# Mutating a nanobody against a DUF2750 domain-containing protein

The target is a bacterial DUF2750 domain-containing protein: MSISSVHAAAFYREVAASGVVWGIEDTGGFPAPRGSGGSRAMPFWSSQSRALSVVSNVPAYYGFEPVAIEWEVFCERWIPGLSRDGLLVGVNWSGKTAKGFDITPAQVKLNIEALSRT

The starting nanobody, numbered sequentially along its chain: QVQLVESGGGLVQPGGSLRLSCVASGFTFDFPYVKAMGWFRQAPGKEREGLSLIRFVSGGSTSYSDSVKGRFTISRDNAKNTVYLQMNSLKPEDTAVYYCVAAVRENYRTVDYWGQGTQVTVSS

Backbone model:
């Protein structure tokens, strides 16, 4: 099991429990860099501390601030927008270059909804 | 649903004053859910003109076009979800429909919302 797979599993579990997704934003907006597969992805984190770690320790993101997004708002407004714009969701990107697992907006919703049942 | 409802327009003599109000609903009246609100106007046969802007970020600034600077003042009342435009020393060239505008966060994009407008007429 890869490090990226461990972080992705944690993303789904932690968002299902907390009901909050964290992005990062600067004056230019939310980042959407190209991922390893060539598609653009917008990164999100399952906790404030994970997002803070990235903006504090990754030079590309030093000017960014964490932004909390309630899960219902993420589903209602962000997921449809990301799908329309052809963007993937980067889940819990980590490490010195802030890289990780990218997934479609629809699939991230399905994965978290599956875990929100008790 | 986002709504912006302007009021306070009407007929006034040159040199007079009016206070416009814009009551907002459908979003949280605070940064970052709304980034800025402001006023535009459109006179008959003319292009829409930006007049004033108030930014919602903490310590956020106001700005004014040269045509109204010193005569108009933008302000807000967070308890009433309202932005105001105080218009003093009104001139016949201030005659226009005045629109409230809000830059509201939808997601990673911001969408501009416009009110229906309120008529201001300055004539003797």
């Amino acid at each position: 099991m890869s490090i990226s797979s461990v972080h992705a599993a944690a993303f789904y579990r932690e968002v299902a429990a907390s009901g909050v997704v964290w992005g990062i934003e600067d004056t230019g907006g939310f980042p959407a860099p190209r991922g390893s597969g060539g598609s653009r992805a917008m990164p999100f984190w399952s906790s404030q501390s994970r997002a803070l770690s990235v903006v504090s320790n990754v030079p590309a993101y030093y000017g960014f601030e964490p932004v909390a997004i309630e899960w219902e708002v993420f589903c209602e407004r962000w997921i449809p927008g990301l799908s329309r714009d052809g963007l993937l969701v980067g889940v819990n990107w980590s490490g010195k270059t802030a890289k990780g697992f990218d997934i479609t907006p629809a699939q991230v919703k399905l994965n978290i909804e599956a875990l929100s049942r008790t | 649903q986002v709504q912006l409802v302007e009021s306070g327009g009407g007929l006034v003599q040159p040199g007079g004053s009016l206070r416009l109000s814009c009551v907002a609903s459908g979003f949280t009246f605070d940064f970052p859910y709304v980034k800025a609100m402001g006023w535009f106007r459109q006179a008959p046969g003319k292009e829409r003109e930006g007049l004033s802007l108030i930014r919602f970020v903490s310590g956020g600034s106001t700005s004014y076009s040269d045509s109204v600077k010193g005569r108009f003042t933008i302000s807000r009342d967070n308890a009433k979800n309202t932005v105001y435009l105080q218009m003093n020393s009104l001139k016949p060239e201030d005659t226009a429909v005045y629109y409230c505008v809000a830059a509201v966060r939808e997601n990673y994009r911001t969408v501009d919302y416009w009110g229906q407008g309120t008529q201001v007429t300055v004539s003797s």

All structures and binding changes described here are computational predictions, not measurements.

## 1. K35G and R109K

For K35G with R109K, predicted binding goes down sharply. In the starting design, the binder's Lys35 in CDR1 forms a salt bridge with target Glu25, and its Arg109 in CDR3 forms another with target Asp85. The variant cannot be placed reliably on the target. Glycine removes a charge while lysine keeps one, so K35G is the likelier cause, though the two are not separated.

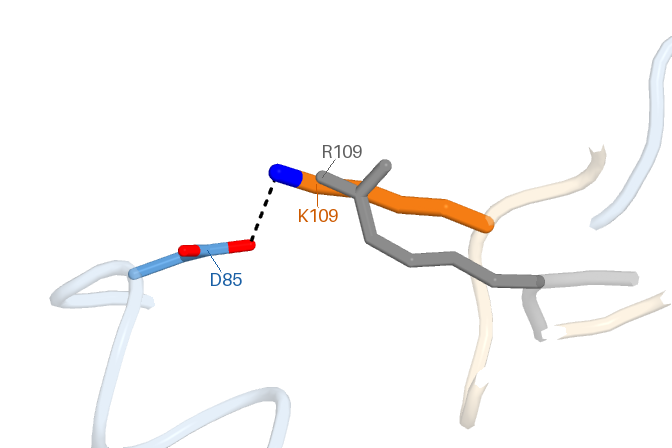
R109K beside target Asp85, with the old side chain in gray, the new one in orange and the target in blue. Here and below, any dashes link polar atoms that lie close in one sampled model; the text follows the consensus of the predictions, so the two can differ.

## 2. R105P and R109K

The R105P/R109K variant is expected to bind about as well as the baseline. Binder Lys109 keeps the salt bridge to target Asp85, which adds to the suspicion against K35G. In CDR3, Arg105 pairs with target Glu25 and rests against Phe30, whereas proline only grazes target Arg77. The contacts do not explain why that loss costs so little; perhaps proline compensates by stiffening the loop. Neither mutation is kept.

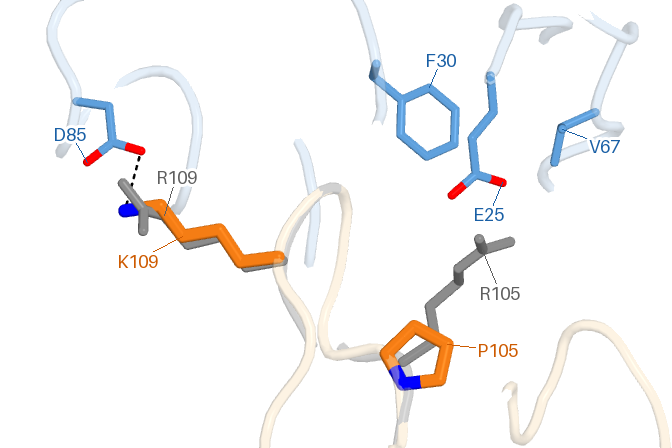
R105P and R109K with target Glu25, Phe30, Val67 and Asp85.

## 3. R105K and Y108F

Taken together, R105K and Y108F are predicted to disfavor binding strongly. The binder's Tyr108 in CDR3 nestles among target Phe30, Met42, Trp78, Gly81, Leu82, Asp85 and Leu87, hydrogen bonding to Asp85 and the backbone of Gly81 and Leu82. Phenylalanine lacks its hydroxyl, and lysine at 105 lacks arginine's flat guanidinium group. Either loss could explain why no dependable pose emerges, and the baseline stands.

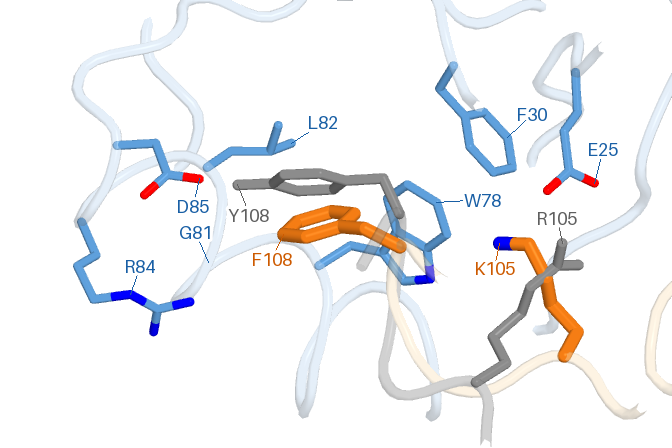
R105K and Y108F with target residues including Glu25, Phe30, Trp78 and Asp85.

## 4. N107M and Y108W

With N107M and Y108W in place, modelled engagement of the target is worse than for the baseline. The binder's Asn107 in CDR3 lies against target Arg77 and Trp78 and hydrogen bonds to the Arg77 backbone. Methionine gives up the polar amide, and tryptophan may be too wide for the Tyr108 site. The variant's placement is uncertain, so both remain guesses, and the pair is dropped.

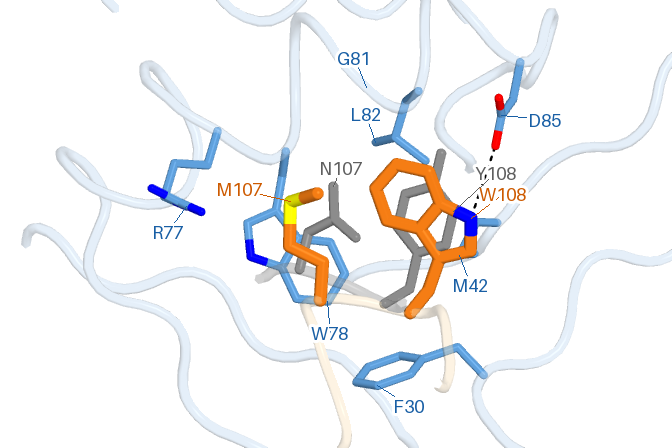
N107M and Y108W with target residues including Phe30, Met42, Arg77 and Trp78.

## 5. P32N and E106R

For the P32N/E106R variant, predicted affinity rises far above the baseline, and the nanobody shifts on the target. In CDR1, Pro32 has no consistent contact, while Asn32 brushes target Ala68, Ile69 and Glu70. In CDR3, Glu106 skims target Arg77 and Trp78, while Arg106 sits near target Arg84, a like charge.

These contacts hardly explain so large a gain. Replacing proline may free CDR1 to settle differently, but neither mutation can take the credit alone. Both enter the new baseline.

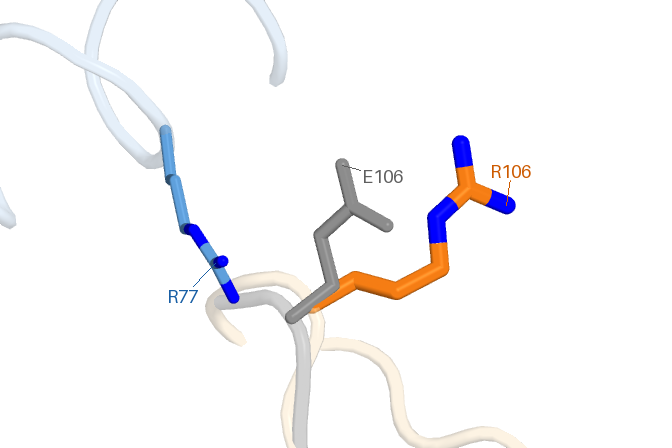
E106R with target Arg77.

## 6. Y108L

In the Y108L variant, the computed interaction is greatly weakened, and no clear binding mode remains. In the new baseline, binder Tyr108 still occupies the site around target Phe30, Met42 and Trp78, with hydrogen bonds to Gly81, Leu82 and Asp85. Leucine is hydrophobic but shorter, with neither ring nor hydroxyl, so a greasy side chain alone seems insufficient. Tyrosine stays.

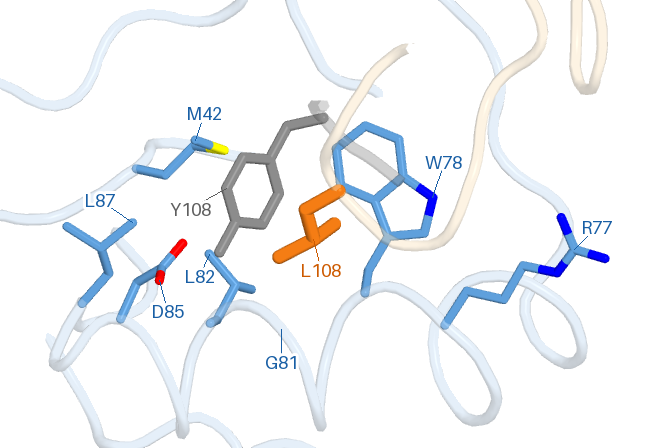
Y108L, laid onto the baseline pose, with target residues including Met42, Trp78, Leu82 and Asp85.

## 7. F31T

Taken on its own, F31T is predicted to favor binding. The binder's Phe31 in CDR1 leans on target Ala68, whereas the smaller threonine makes only light contact with Val67 and Ala68. Elsewhere, binder Arg55 in CDR2 gains a salt bridge to target Glu65. Removing the bulky ring plausibly lets the neighboring loop approach, trading a modest nonpolar contact for a charge pair. F31T joins the baseline.

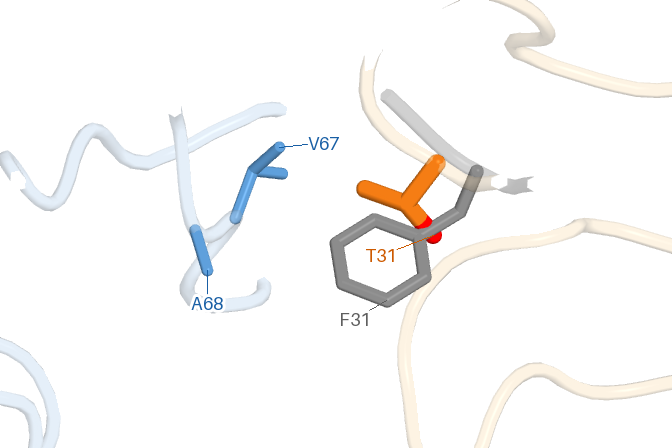
F31T with target Val67 and Ala68.

## 8. T31V and R105A

With T31V and R105A in place, the target is expected to be engaged far worse than by the baseline, and the pose is unresolved. Valine is about the size of the lightly engaged Thr31, though nonpolar. Alanine is a more drastic change, since binder Arg105 bridges to target Glu25 and lies against Phe30, while its backbone hydrogen bonds to target Arg77. R105A is the stronger suspect, but it is not isolated. Both are discarded.

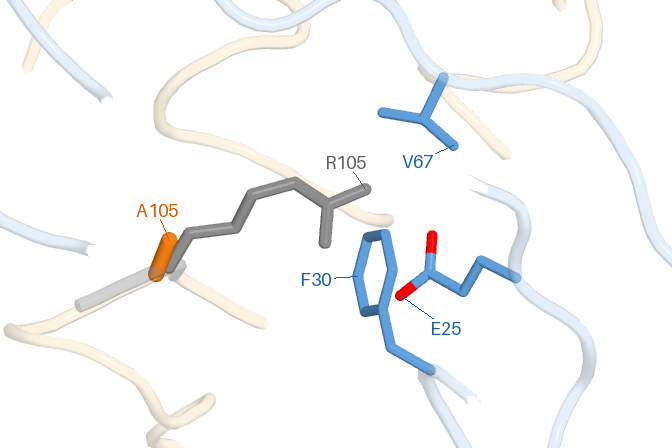
R105A, laid onto the baseline pose, with target Glu25, Phe30 and Val67.

## 9. R105N

For the R105N variant, computed affinity falls far below the baseline, with no trustworthy pose. Asparagine is neutral and probably too short to replace the binder's arginine against target Glu25 and Phe30. Proline also gives up those contacts, yet is tolerated in variant 2, so their importance may depend on loop shape or on the mutations acquired since. Arg105 is retained.

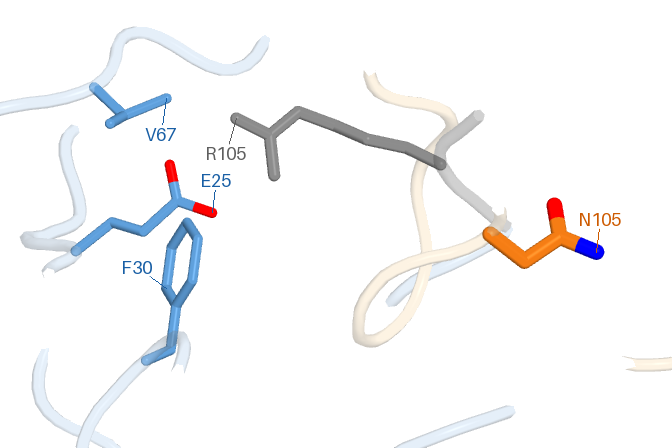
R105N with target Glu25, Phe30 and Val67.

## 10. N32D

On making N32D, predicted binding goes down steeply. In the current baseline, binder Asn32 hydrogen bonds to the backbone of target Glu70 and sits against Glu70 and Val73. Aspartate has nearly the same shape, but loses the amide donor and would bring a negative charge close to Glu70. Either could be why the variant has no well-defined placement. It is not kept.

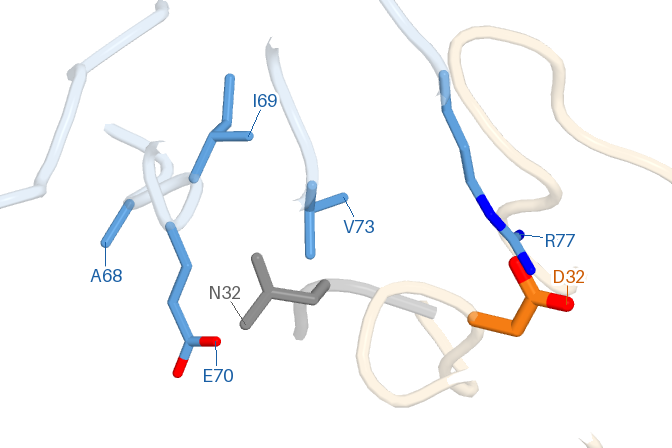
N32D, laid onto the baseline pose, with target Ala68, Ile69, Glu70, Val73 and Arg77.

## 11. V57W and Y108I

The V57W/Y108I variant is expected to bind much less tightly than the baseline. Binder Val57 in CDR2 only skims target Glu65, Pro66 and Val67, and tryptophan might crowd that strand. Isoleucine at 108 lacks the ring and hydroxyl, as leucine does, which could be enough to explain the loss. Without a reliable pose or a single mutant, V57W cannot be judged. The baseline is unchanged.

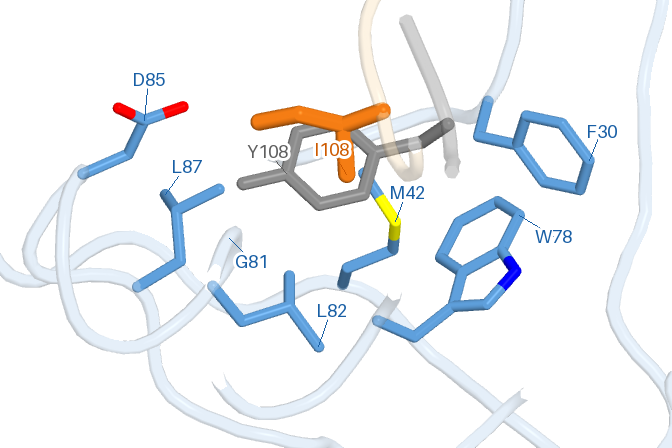
Y108I with target residues including Phe30, Met42, Trp78 and Leu87.

## 12. R109H

In the R109H variant, the modelled interaction is roughly preserved. The salt bridge from binder Arg109 to target Asp85 becomes a hydrogen bond from histidine to the same residue. Histidine is mostly uncharged at neutral pH, which suggests that a polar partner for Asp85 is sufficient here. With no clear gain, the baseline keeps arginine.

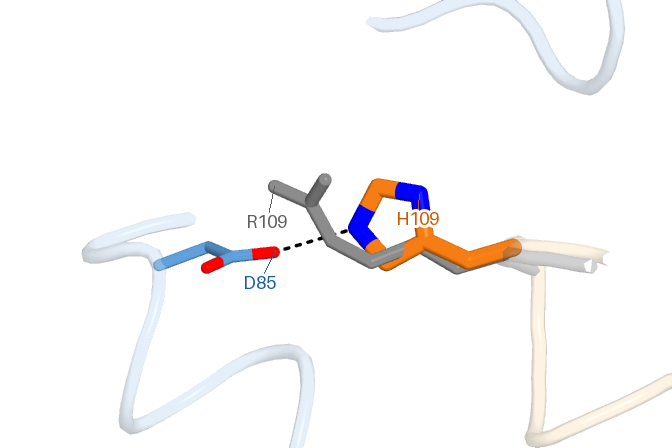
R109H with target Asp85.

## 13. N32Y

By itself, N32Y is predicted to disfavor binding heavily. Binder Tyr32 lies against target Val67, abandoning asparagine's contacts with Glu70 and Val73. Binder Tyr33 and Lys35 lose their packing against target Arg77 and Glu25, respectively, and binder Arg55 loses its salt bridge to target Glu65.

Binder Tyr108 gains packing against target Asp85, but binder Arg106 comes close to the like-charged target Arg77. The ring apparently cannot fit where asparagine sits and displaces the wider interface. Asn32 stays.

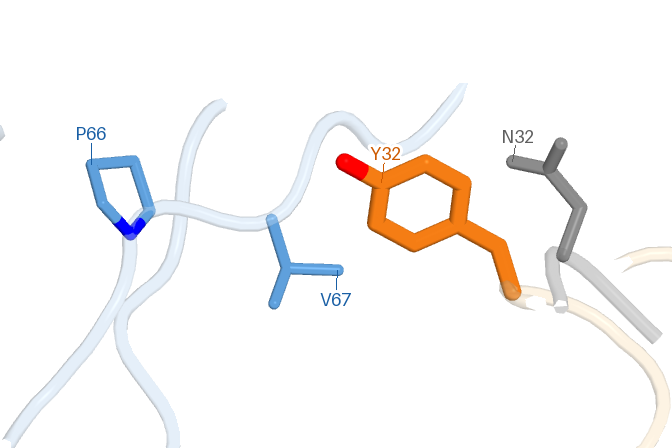
N32Y with target Pro66 and Val67, the baseline binder laid onto the variant's pose.

## 14. R105W

With R105W in place, predicted engagement is far worse than for the baseline, and the complex has no convincing arrangement. Tryptophan could in principle stack on target Phe30, but it cannot replace the binder's salt bridge to Glu25, and its rigid bulk may not fit where a flexible arginine does. The mutation is set aside.

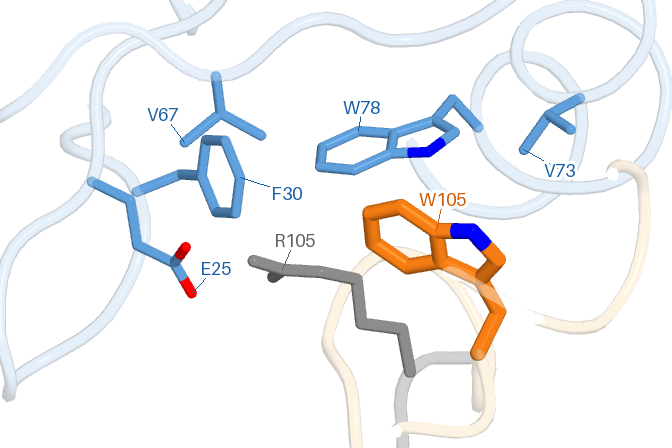
R105W with target Glu25, Phe30, Val67, Val73 and Trp78.

## 15. K35Y and R105L

For the K35Y/R105L variant, predicted affinity drops a long way below the baseline. There, binder Lys35 lies along target Glu25, forms a salt bridge with it and hydrogen bonds to the Thr27 backbone. Binder Arg105 pairs with the same glutamate. The mutations remove both positive partners of that carboxylate, a plausible reason why no firm pose is found, though their shares are unknown. Neither is carried forward.

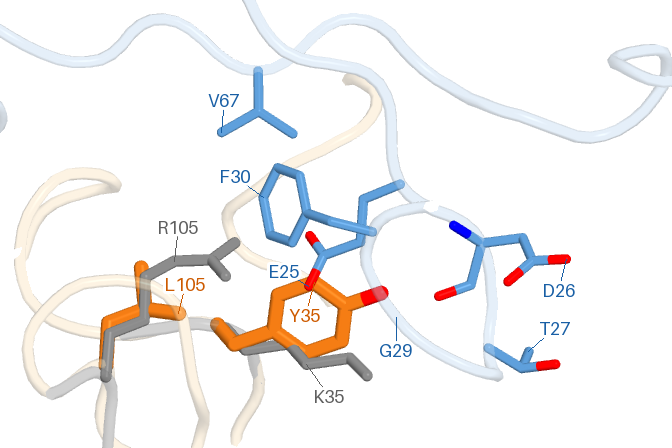
K35Y and R105L, laid onto the baseline pose, with target residues including Glu25, Thr27 and Phe30.

## 16. R105S and Y108R

With R105S and Y108R, computed binding goes down severely, and the nanobody's position is ill defined. Serine at binder position 105 is probably too short to reach target Glu25. Arginine at 108 might pair with target Asp85, but would put a charge among Met42, Trp78, Leu82 and Leu87. Both positions are sensitive to single mutations, so both may contribute. The baseline holds.

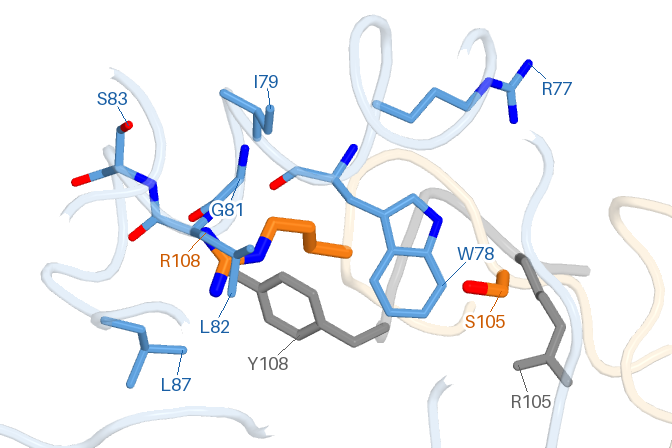
R105S and Y108R, laid onto the baseline pose, with target residues including Arg77, Trp78, Leu82 and Leu87.

## 17. R109Y

The R109Y variant is predicted to bind about as tightly as the baseline. Like histidine, tyrosine at binder position 109 replaces the salt bridge to target Asp85 with a hydrogen bond. Quite different shapes therefore seem acceptable here, and all those tried can donate a hydrogen bond. Arg109 remains.

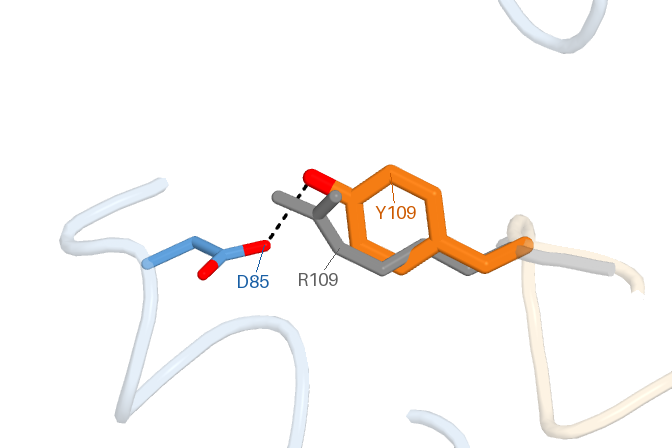
R109Y with target Asp85.

## 18. N32Q and R106G

In the N32Q/R106G variant, the predicted interaction is much weaker than in the baseline, leaving no interpretable pose. Glutamine keeps the amide of binder Asn32, but its extra methylene may misplace the hydrogen bond to the target's Glu70 backbone. Binder Arg106 only grazes target Arg77, yet glycine there could loosen CDR3. The two effects cannot be separated, and neither mutation is kept.

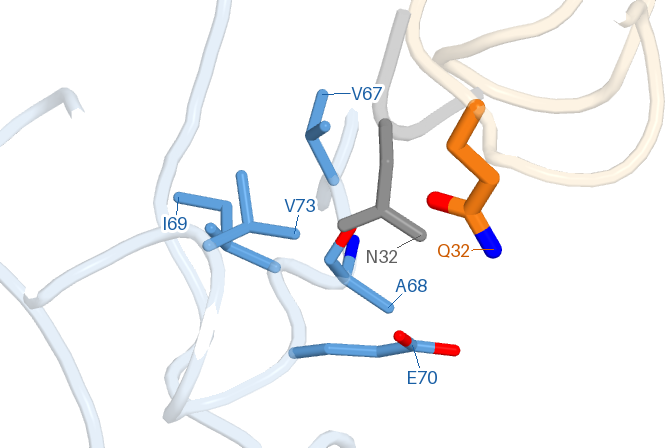
N32Q, laid onto the baseline pose, with target Val67, Ala68, Ile69, Glu70 and Val73.

## What this target wants from a binder

The best design is variant 7, carrying F31T, P32N and E106R: QVQLVESGGGLVQPGGSLRLSCVASGFTFDTNYVKAMGWFRQAPGKEREGLSLIRFVSGGSTSYSDSVKGRFTISRDNAKNTVYLQMNSLKPEDTAVYYCVAAVRRNYRTVDYWGQGTQVTVSS

It is predicted to bind far better than the starting nanobody, with moderate confidence in the modelled interface.

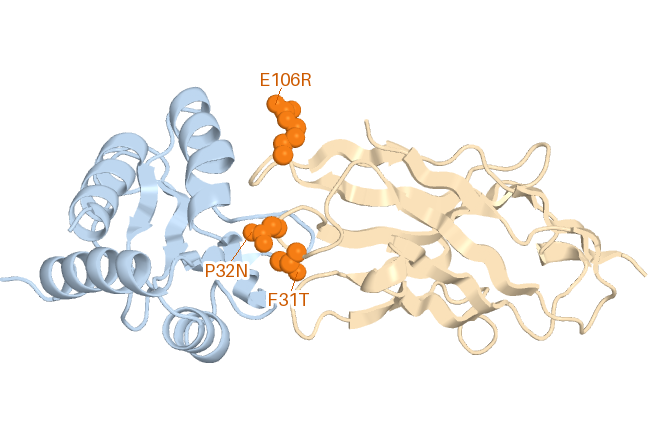
The final complex, with the target in pale blue, the binder in pale orange and the side chains changed by F31T, P32N and E106R as orange spheres.

The predictions favor an interface built around CDR3. Binder Tyr108 supplies a ring for the target's hydrophobic site around Phe30, Met42 and Trp78, along with hydrogen bonds to Gly81, Leu82 and Asp85. Every variant replacing it fares worse, although only leucine is tested alone. Beside it, binder Asn107 holds the target's Arg77 backbone, and position 109 accepts arginine, lysine, histidine or tyrosine as a partner for target Asp85.

They also favor positive side chains facing the target's other acids: binder Lys35 and Arg105 at Glu25, and binder Arg55 at Glu65. Proline is the only tolerated replacement at 105, seen only alongside R109K in the starting design. In CDR1, the preference is for threonine over phenylalanine at 31 and a short, neutral amide at 32, with Tyr33 resting on target Arg77. Arg106 arrives together with Asn32, and its own contribution is unknown.

The predictions argue against an aliphatic residue at binder position 108, an acid or a large ring at 32, asparagine or tryptophan at 105, and stripping target Glu25 of both its positive partners.